Designing a minibinder against BglII

A binder at this site on the restriction endonuclease BglII faces a mixed surface, where methionine and aromatic rings lie among charged side chains and loop backbone. Covering nonpolar groups is generally favorable, but polar groups stripped of water need new partners. All structures and outcomes here are computed, not measured.

The target sequence is: MNWYNNESDGKLFAGVKKGIAMMNTLNKYFPADILEKYEIYSYYHAAEILSAAYPNEFHELIDALRNVDISIDDILEAGGNESAIPPKFKKVLFPKGWAETRVHGDLHIELTIRSGEEENRSFVLQDYVNGYNIDFFKNKIALDTEWNSKDQTFDRDLMAMRTYYEFNIISMGIIITRGTELKTFPKHYGLNKYGASTTWMGKLTYRLDSRRSGGCPILAIGITPRCIRGYQPDNLTSD

The starting 66-residue minibinder is: MRERLRQFFIENFGSEELFEQFMEKYGDIVERSSDYMLNILDALMDFFGDDNDEVSDKFFDFFGDR

Predicted starting complex, target first:
Amino acid sequence: MNWYNNESDGKLFAGVKKGIAMMNTLNKYFPADILEKYEIYSYYHAAEILSAAYPNEFHELIDALRNVDISIDDILEAGGNESAIPPKFKKVLFPKGWAETRVHGDLHIELTIRSGEEENRSFVLQDYVNGYNIDFFKNKIALDTEWNSKDQTFDRDLMAMRTYYEFNIISMGIIITRGTELKTFPKHYGLNKYGASTTWMGKLTYRLDSRRSGGCPILAIGITPRCIRGYQPDNLTSD
Amino acid sequence: MRERLRQFFIENFGSEELFEQFMEKYGDIVERSSDYMLNILDALMDFFGDDNDEVSDKFFDFFGDR
Repeated sequence: MNWYNNESDGKLFAGVKKGIAMMNTLNKYFPADILEKYEIYSYYHAAEILSAAYPNEFHELIDALRNVDISIDDILEAGGNESAIPPKFKKVLFPKGWAETRVHGDLHIELTIRSGEEENRSFVLQDYVNGYNIDFFKNKIALDTEWNSKDQTFDRDLMAMRTYYEFNIISMGIIITRGTELKTFPKHYGLNKYGASTTWMGKLTYRLDSRRSGGCPILAIGITPRCIRGYQPDNLTSD
Repeated sequence: MRERLRQFFIENFGSEELFEQFMEKYGDIVERSSDYMLNILDALMDFFGDDNDEVSDKFFDFFGDR
């Protein structure tokens, strides 16, 4: 029997060829233009939670995804450094009230011993939660972007999100990163800093399939070539 | 936790010396974080920096919720 009543993982639907059309039922929630431009996976019902419980934030996400303006020249100017893309998302999200956050906390425990023979105990563990950042936060939703960092950066994102989720600060998280089609770039661009060990959708789904979000619902959104103005694949583009 | 972490360094990096260097820099975090392992993973990722692509995978394999 499956561990999960309603959904084994977004991966079960994505990883099984049989039922790929069923596994892409995100068309119930996302507009068709978004689904054409973005590679999307929903883990632990993230799409349902976002669309049904947080419709304002959902519409803001859709608007941001439609309006973010990424050009191939932005990417070429950066030369493969990660700095090209995060400012683009700040431009479309910060004006809507999404904000950077950091969580830090002490743990206070009181133990009552009801034998009458031992004294009660009290403990304070200072800095028990040692500071976790989220780039974009609104209501109960966290969102981070990753463009071209070491793939272990996803573990920091997921640690932060599972911490926020554990303490009921968020109901779900969103991670926007390079889609599978942008694992690397066509050779004619000369962008040799992109590779298998950087942040791209395959490294994110690998971690989500291993439950590194700790059960925190995650919406994984991959930027595709169709999101990049002026993108030109090789003349043999259909491979 | 300290002994489990020492074994983690020996089994995954072959080095008690690295464990001692880690504890010299991050020992306070380890002692405060014995029940919250994500602080320890964060410290490990800081200690190894960009030069090690596998520290998080090794951490979850060794300490994970199997």

Mutations are always in the binder, and every residue mentioned with a number above 100 belongs to the target. Each variant is made from, and compared with, the best design so far.

The first variant combines Met45Leu and Gly64Ile. Met45, in helix 3, rests against Gln152, Asp155 and Arg156, while Gly64, in helix 4, has no steady target contact. According to the structural model, the pair increases binding, and both mutations are kept. Leu45 still meets Gln152 and Arg156, Ile64 reaches Met159, and binder Leu38 settles against Tyr132 and Ala160. Extra nonpolar burial may explain the gain, though neither mutation can be credited alone.

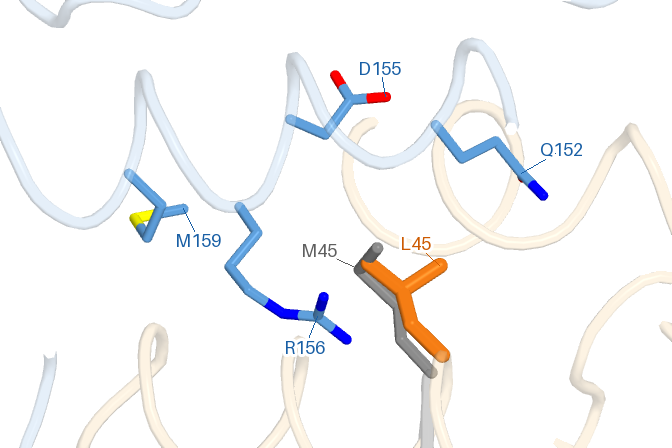
Met45Leu with Gln152, Asp155, Arg156 and Met159; close-ups show the old side chain gray, the new orange and target residues blue. Dashes in these pictures mark polar contacts in a single prediction; the description keeps to bonds found in a majority of the models.

Next come two loop mutations, Tyr36Leu and Asn52Val. Tyr36 lies against Tyr128, and the backbone of Asn52 hydrogen bonds to Gln152. The thing to know about this pair is that it is predicted to strengthen the interaction, so both carry forward. Leu36 touches Tyr128, Val129, Thr163 and Phe167, while Val52 meets Asp151, Gln152 and Thr153. Leucine probably fits its largely nonpolar patch better than a rigid ring does.

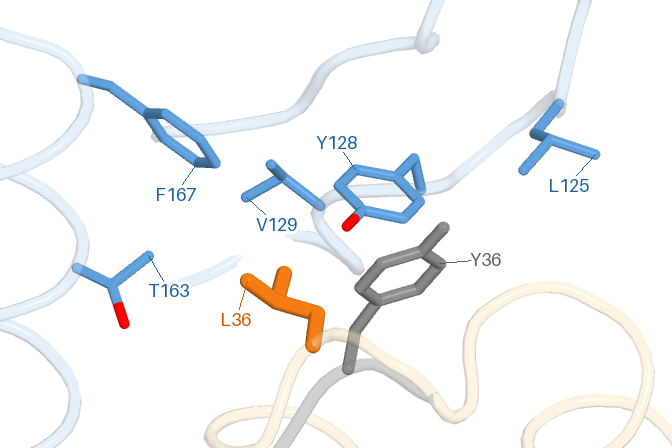
Tyr36Leu with target Leu125, Tyr128, Val129, Thr163 and Phe167.

Phe59Asp replaces a helix 4 ring that leans on Met159. One would expect this variant to bind far more weakly. The binder shifts, Asp59 ends up near the like-charged Asp151, and binder Ser33 and Asp35 lose contacts with Tyr128. Lost packing and charge repulsion probably both contribute.

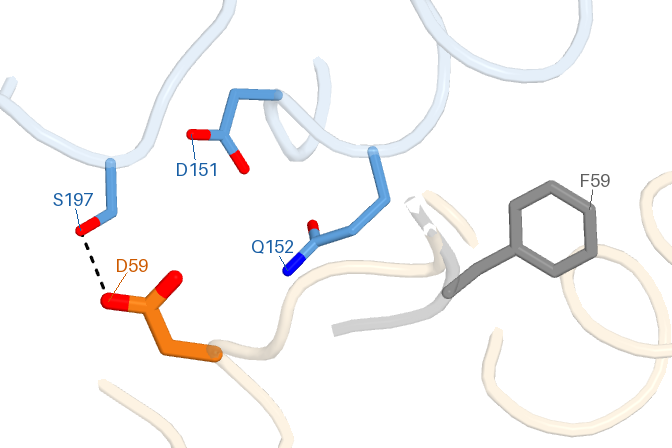
Phe59Asp with target Asp151, Gln152 and Ser197, the old binder laid onto the new pose.

Leu36Glu and Val52Glu change the leucine on the Tyr128 to Phe167 patch and the valine beside Asp151, Gln152 and Thr153. In the model, they decrease binding. Glu36 touches only Tyr128, and Glu52 makes just a backbone hydrogen bond to Gln152. Carboxylates are costly to bury, which may explain their retreat from these surfaces.

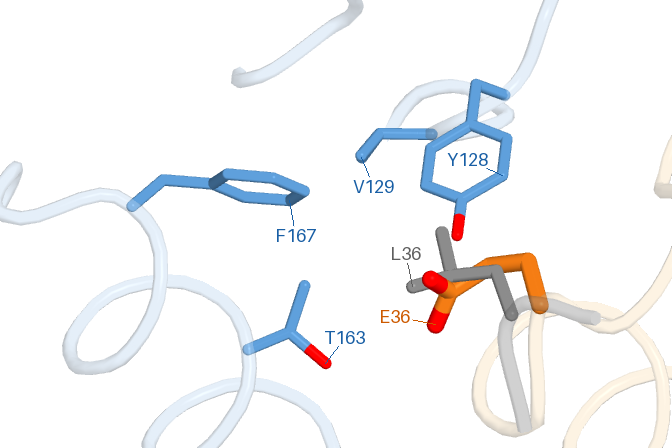
Leu36Glu with target Tyr128, Val129, Thr163 and Phe167.

Leu36Tyr, Asp53Ser and Phe60Ala come together. Leu36 covers its nonpolar patch, Asp53 bonds to Thr153 and forms salt bridges with Lys203 and Arg207, and Phe60, in helix 4, lies across Asp155, Met159 and Arg212. The predicted interaction is much weaker. No reliable bound arrangement emerges, so the new contacts are unknown, although removing a ring and salt bridges at once plausibly costs too much.

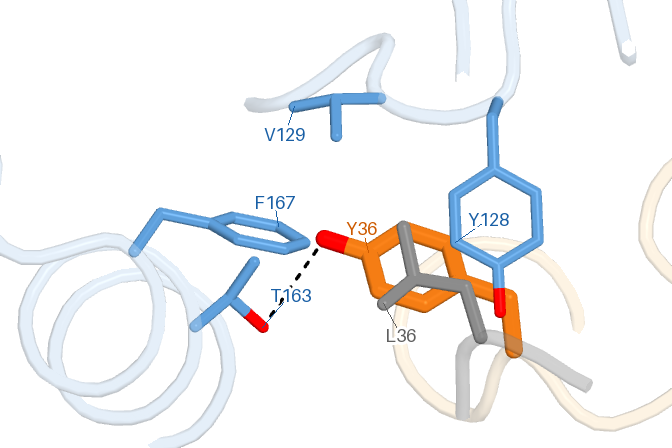
Leu36Tyr with target Tyr128, Val129, Thr163 and Phe167.

Asp42Lys and Asp53Glu alter two acids. Asp42, in helix 3, touches Tyr132 and pairs with Arg156, while Asp53 pairs with Lys203 and Arg207. This variant would be expected to bind more weakly. Lys42 bonds to the Asn130 backbone but approaches the positive Arg102, and Glu53 only grazes the target. Binder Asp46 also loses its salt bridge to Arg156, so poorer charge matching is a likely cause.

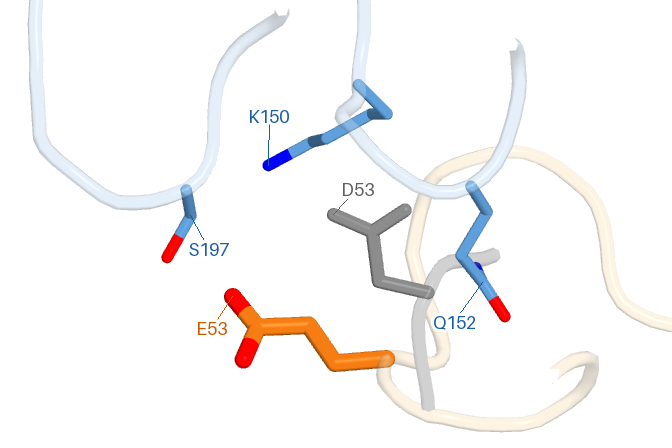
Asp53Glu with target Lys150, Gln152 and Ser197, the old binder laid onto the new pose.

Leu36Tyr and Leu38Phe exchange leucines for rings. Leu36 occupies the patch by Val129, and Leu38, in helix 3, sits among Tyr132, Met159, Ala160 and Thr163. According to the model, binding decreases sharply. Tyr36 keeps Tyr128 and bonds to Thr163 but leaves Val129 and Phe167, while Phe38 trades Ala160 and Thr163 for Arg156. The rings may be too bulky to sit as the leucines do.

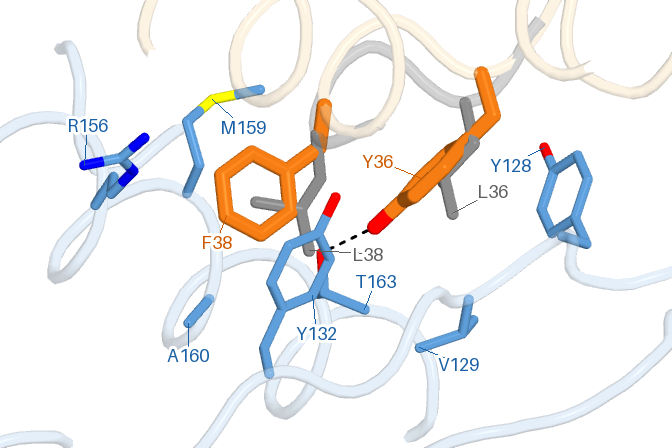
Leu38Phe and Leu36Tyr with target Tyr128, Val129, Tyr132, Arg156, Met159, Ala160 and Thr163.

Another variant carries Ile29Ser, Asp35Val and Asp42Tyr. Ile29, in helix 2, brushes Asn130, loop residue Asp35 hydrogen bonds to Tyr128, and Asp42 pairs with Arg156. Together the mutations weaken the predicted interaction. Tyr42 lies against Tyr132 and Arg156 and bonds to the arginine's backbone, but Ser29 and Val35 make no lasting contact. The lost polar interactions may outweigh what the ring adds.

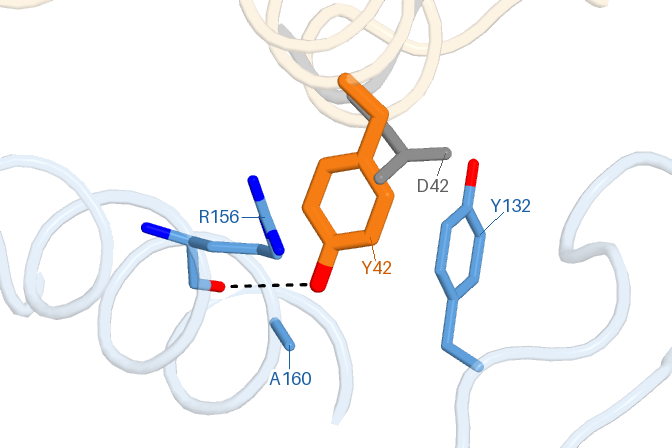
Asp42Tyr with target Tyr132, Arg156 and Ala160.

Ser33Asp, Asp42Leu and Phe60Gln span three helices. Ser33 touches Tyr128, Asp42 meets Tyr132 and Arg156, and Phe60 covers Asp155, Met159 and Arg212. One would expect far weaker binding from this variant. The model cannot place it with confidence, so contacts offer no explanation. Chemically, position 42 loses its hydrogen bonding group and position 60 its aromatic face.

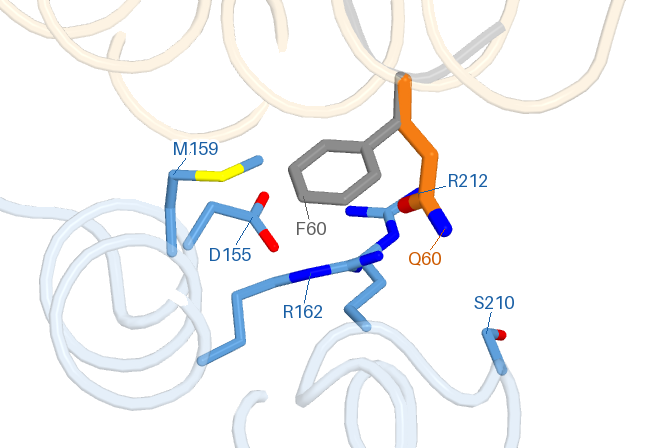
Phe60Gln with target Asp155, Met159, Arg162, Ser210 and Arg212, the variant laid onto the earlier pose.

Asp42Asn turns the acid beside Tyr132 and Arg156 into an amide of similar size. Modelled binding increases, and the mutation is kept. Asn42 still touches Tyr132 and now meets Arg156 through a hydrogen bond. A salt bridge is not automatically the better choice: a neutral group may be cheaper to take out of water, and binder Asp46 already offers that arginine a negative charge.

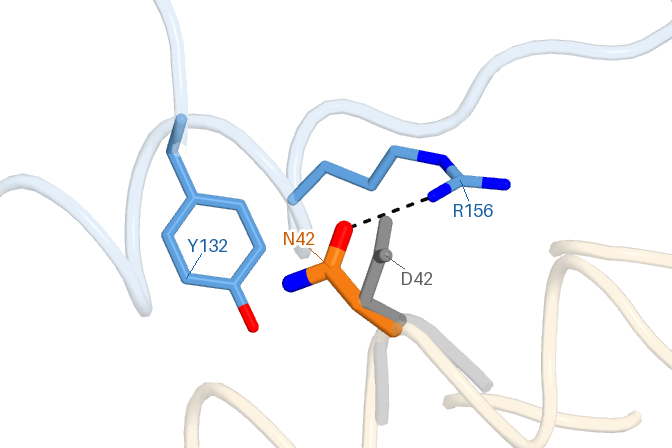
Asp42Asn with target Tyr132 and Arg156.

Leu38Glu changes the leucine surrounded by Tyr132, Met159, Ala160 and Thr163. The thing to know here is that the computed interaction weakens greatly. Glu38 retains Met159 and Ala160 and bonds to Tyr164, but loses the other packing, and binder Asn39 loses its bond to the Asn130 backbone. The new hydrogen bond probably cannot repay the cost of burying a charge.

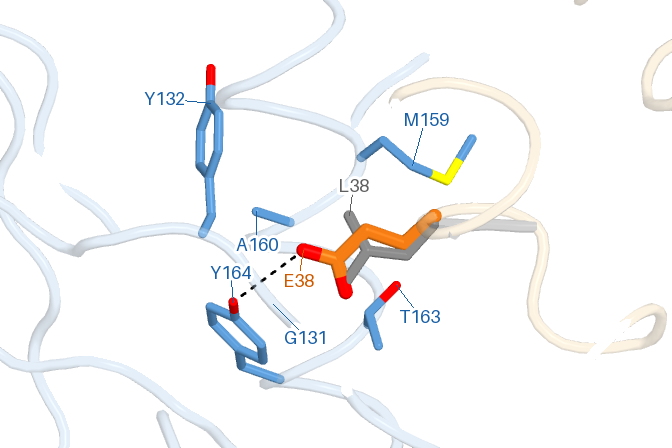
Leu38Glu with target Gly131, Tyr132, Met159, Ala160, Thr163 and Tyr164.

Asp51Glu and Glu54Asn affect a loop residue and a helix 4 residue, neither in steady contact with the target. The variant is expected to bind about as tightly as the best design so far, and is not adopted. Glu51 stays clear, and Asn54 makes a backbone hydrogen bond to Gln152. Nearby gains and losses seem to cancel.

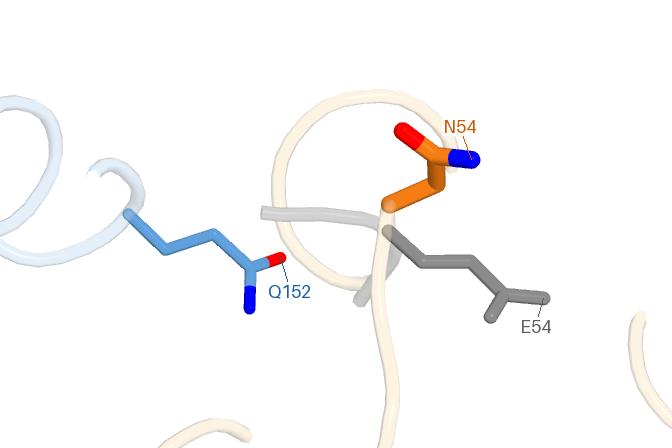
Glu54Asn with target Gln152.

Asn39Ile is paired with Asp57Glu. Asn39, in helix 3, hydrogen bonds to Tyr132 and the backbone of Tyr128 and Asn130, while Asp57, in helix 4, pairs with Arg212 near the like-charged Asp155. According to the model, binding falls steeply. Glu57 keeps the salt bridge and adds a bond to Tyr206, whereas Ile39 merely rests on Tyr132. Losing the asparagine's hydrogen bonds is the likelier cause, though this variant does not isolate it.

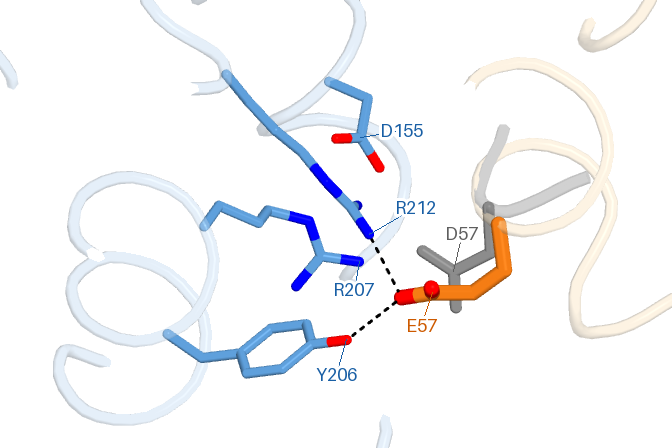
Asp57Glu with target Asp155, Tyr206, Arg207 and Arg212.

Met37Tyr, Lys58Tyr and Phe60Trp each place an aromatic residue on a helix. Met37 touches Met159, Lys58 has no steady partner, and Phe60 spans Asp155, Met159 and Arg212. The predicted interaction strengthens, and all three carry forward. Tyr37 and Trp60 keep their predecessors' partners, Tyr58 stays off the target, and binder Arg32 gains a bond to the Asp127 backbone. Larger rings may cover Met159 more fully, but the contacts do not show which mutation matters.

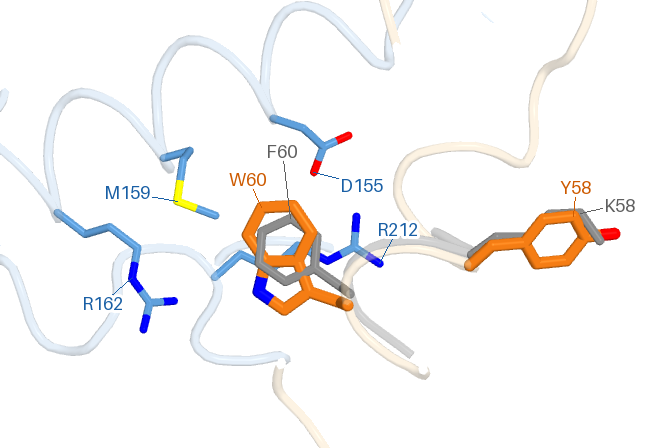
Phe60Trp and Lys58Tyr with target Asp155, Met159, Arg162 and Arg212.

Leu36Tyr, Asn39Glu and Asp50Gly follow. Leu36 now touches Tyr128 and Val129, Asn39 bonds to Tyr128, Asn130 and Tyr132, and loop residue Asp50 skims Lys150. One would expect this variant to bind much more weakly. Tyr36 keeps the leucine's partners and adds Thr163, and Gly50 still skims Lys150, but Glu39 only leans on Asn130. Suspicion again falls on the missing hydrogen bonds, since glutamate cannot donate them as an amide can.

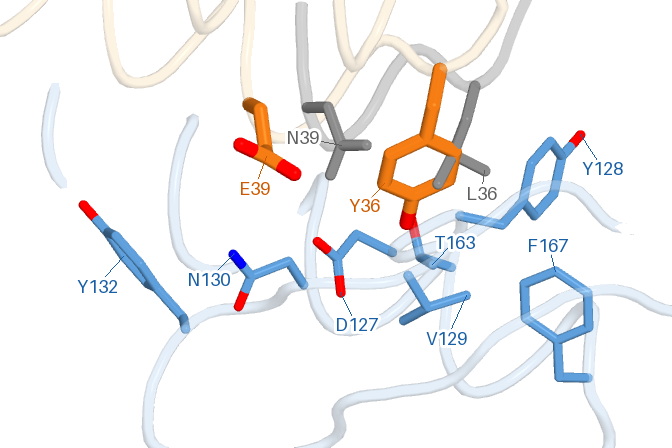
Leu36Tyr and Asn39Glu with target Asp127 through Asn130, Tyr132, Thr163 and Phe167.

Asp46Tyr and Asp57Gln replace two helical acids. Asp46 forms a salt bridge with Arg156, and Asp57 forms one with Arg212 while bonding to Tyr206. The computed result is a large decrease in binding. There is no dependable bound structure to inspect, but leaving both arginines without these countercharges is a plausible reason.

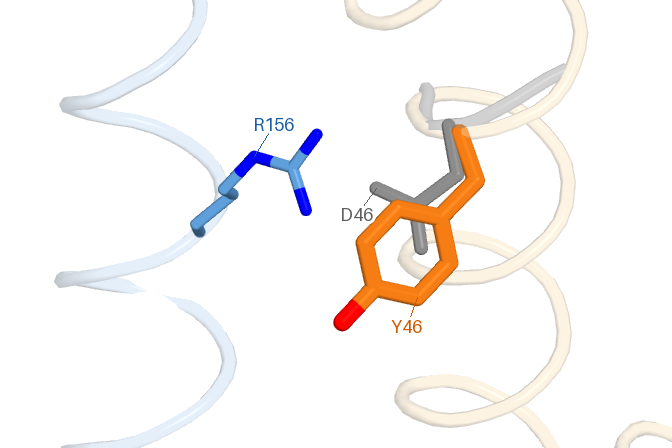
Asp46Tyr with target Arg156, the variant laid onto the earlier pose.

Val52Asn restores the starting residue at a loop position that now bonds to Gln152 only through its backbone. It leaves the predicted interaction about the same, and valine stays. Asn52 makes the same bond, so this swap seems to matter little. That hints that Tyr36Leu drove the earlier paired gain, although the surrounding design has since changed.

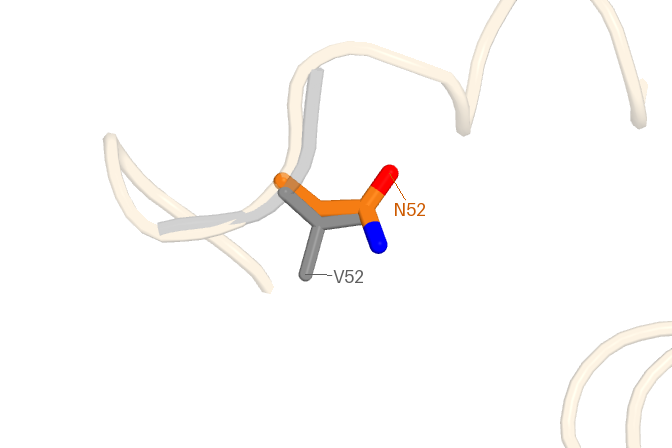
Val52Asn, with no target residue close enough to be drawn.

The best design overall carries Tyr36Leu, Met37Tyr, Asp42Asn, Met45Leu, Asn52Val, Lys58Tyr, Phe60Trp and Gly64Ile. It is predicted to bind far better than the start, and its interface is modelled with confidence.

Its sequence is: MRERLRQFFIENFGSEELFEQFMEKYGDIVERSSDLYLNILNALLDFFGDDVDEVSDYFWDFFIDR

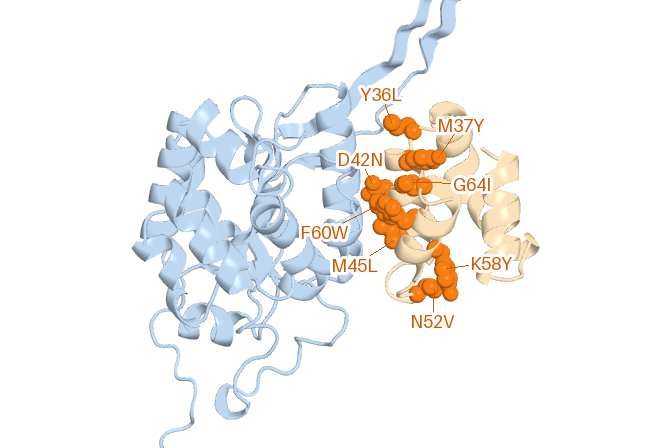
The final complex, with the target pale blue, the binder pale orange and side chains that differ from the start as orange spheres.

The predictions favor a binder that lays helices 3 and 4 around target Met159, using Leu38 and Leu41 along with aromatic rings at 37, 59 and 60. They favor leucine at 36 against Tyr128 and Val129, and the best design has another at 45 beside Gln152 and Arg156. Around this packing, the preferred polar groups are Asn39 for the target's loop backbone and Tyr132, a neutral amide at 42 for Arg156, and acids at 46 and 57 for Arg156 and Arg212. Ser56 bonds to Gln152 and Asp155, though it is never varied.

The clearest things to avoid, according to the predictions, are acids at 38 or 59. Evidence from combined mutations also argues against replacing Asn39, putting rings at 36 or 38, putting lysine or bulky residues at 42, removing the ring at 60, or neutralizing 46 and 57 together. Positions 51, 52 and 54 appear more tolerant of modest changes.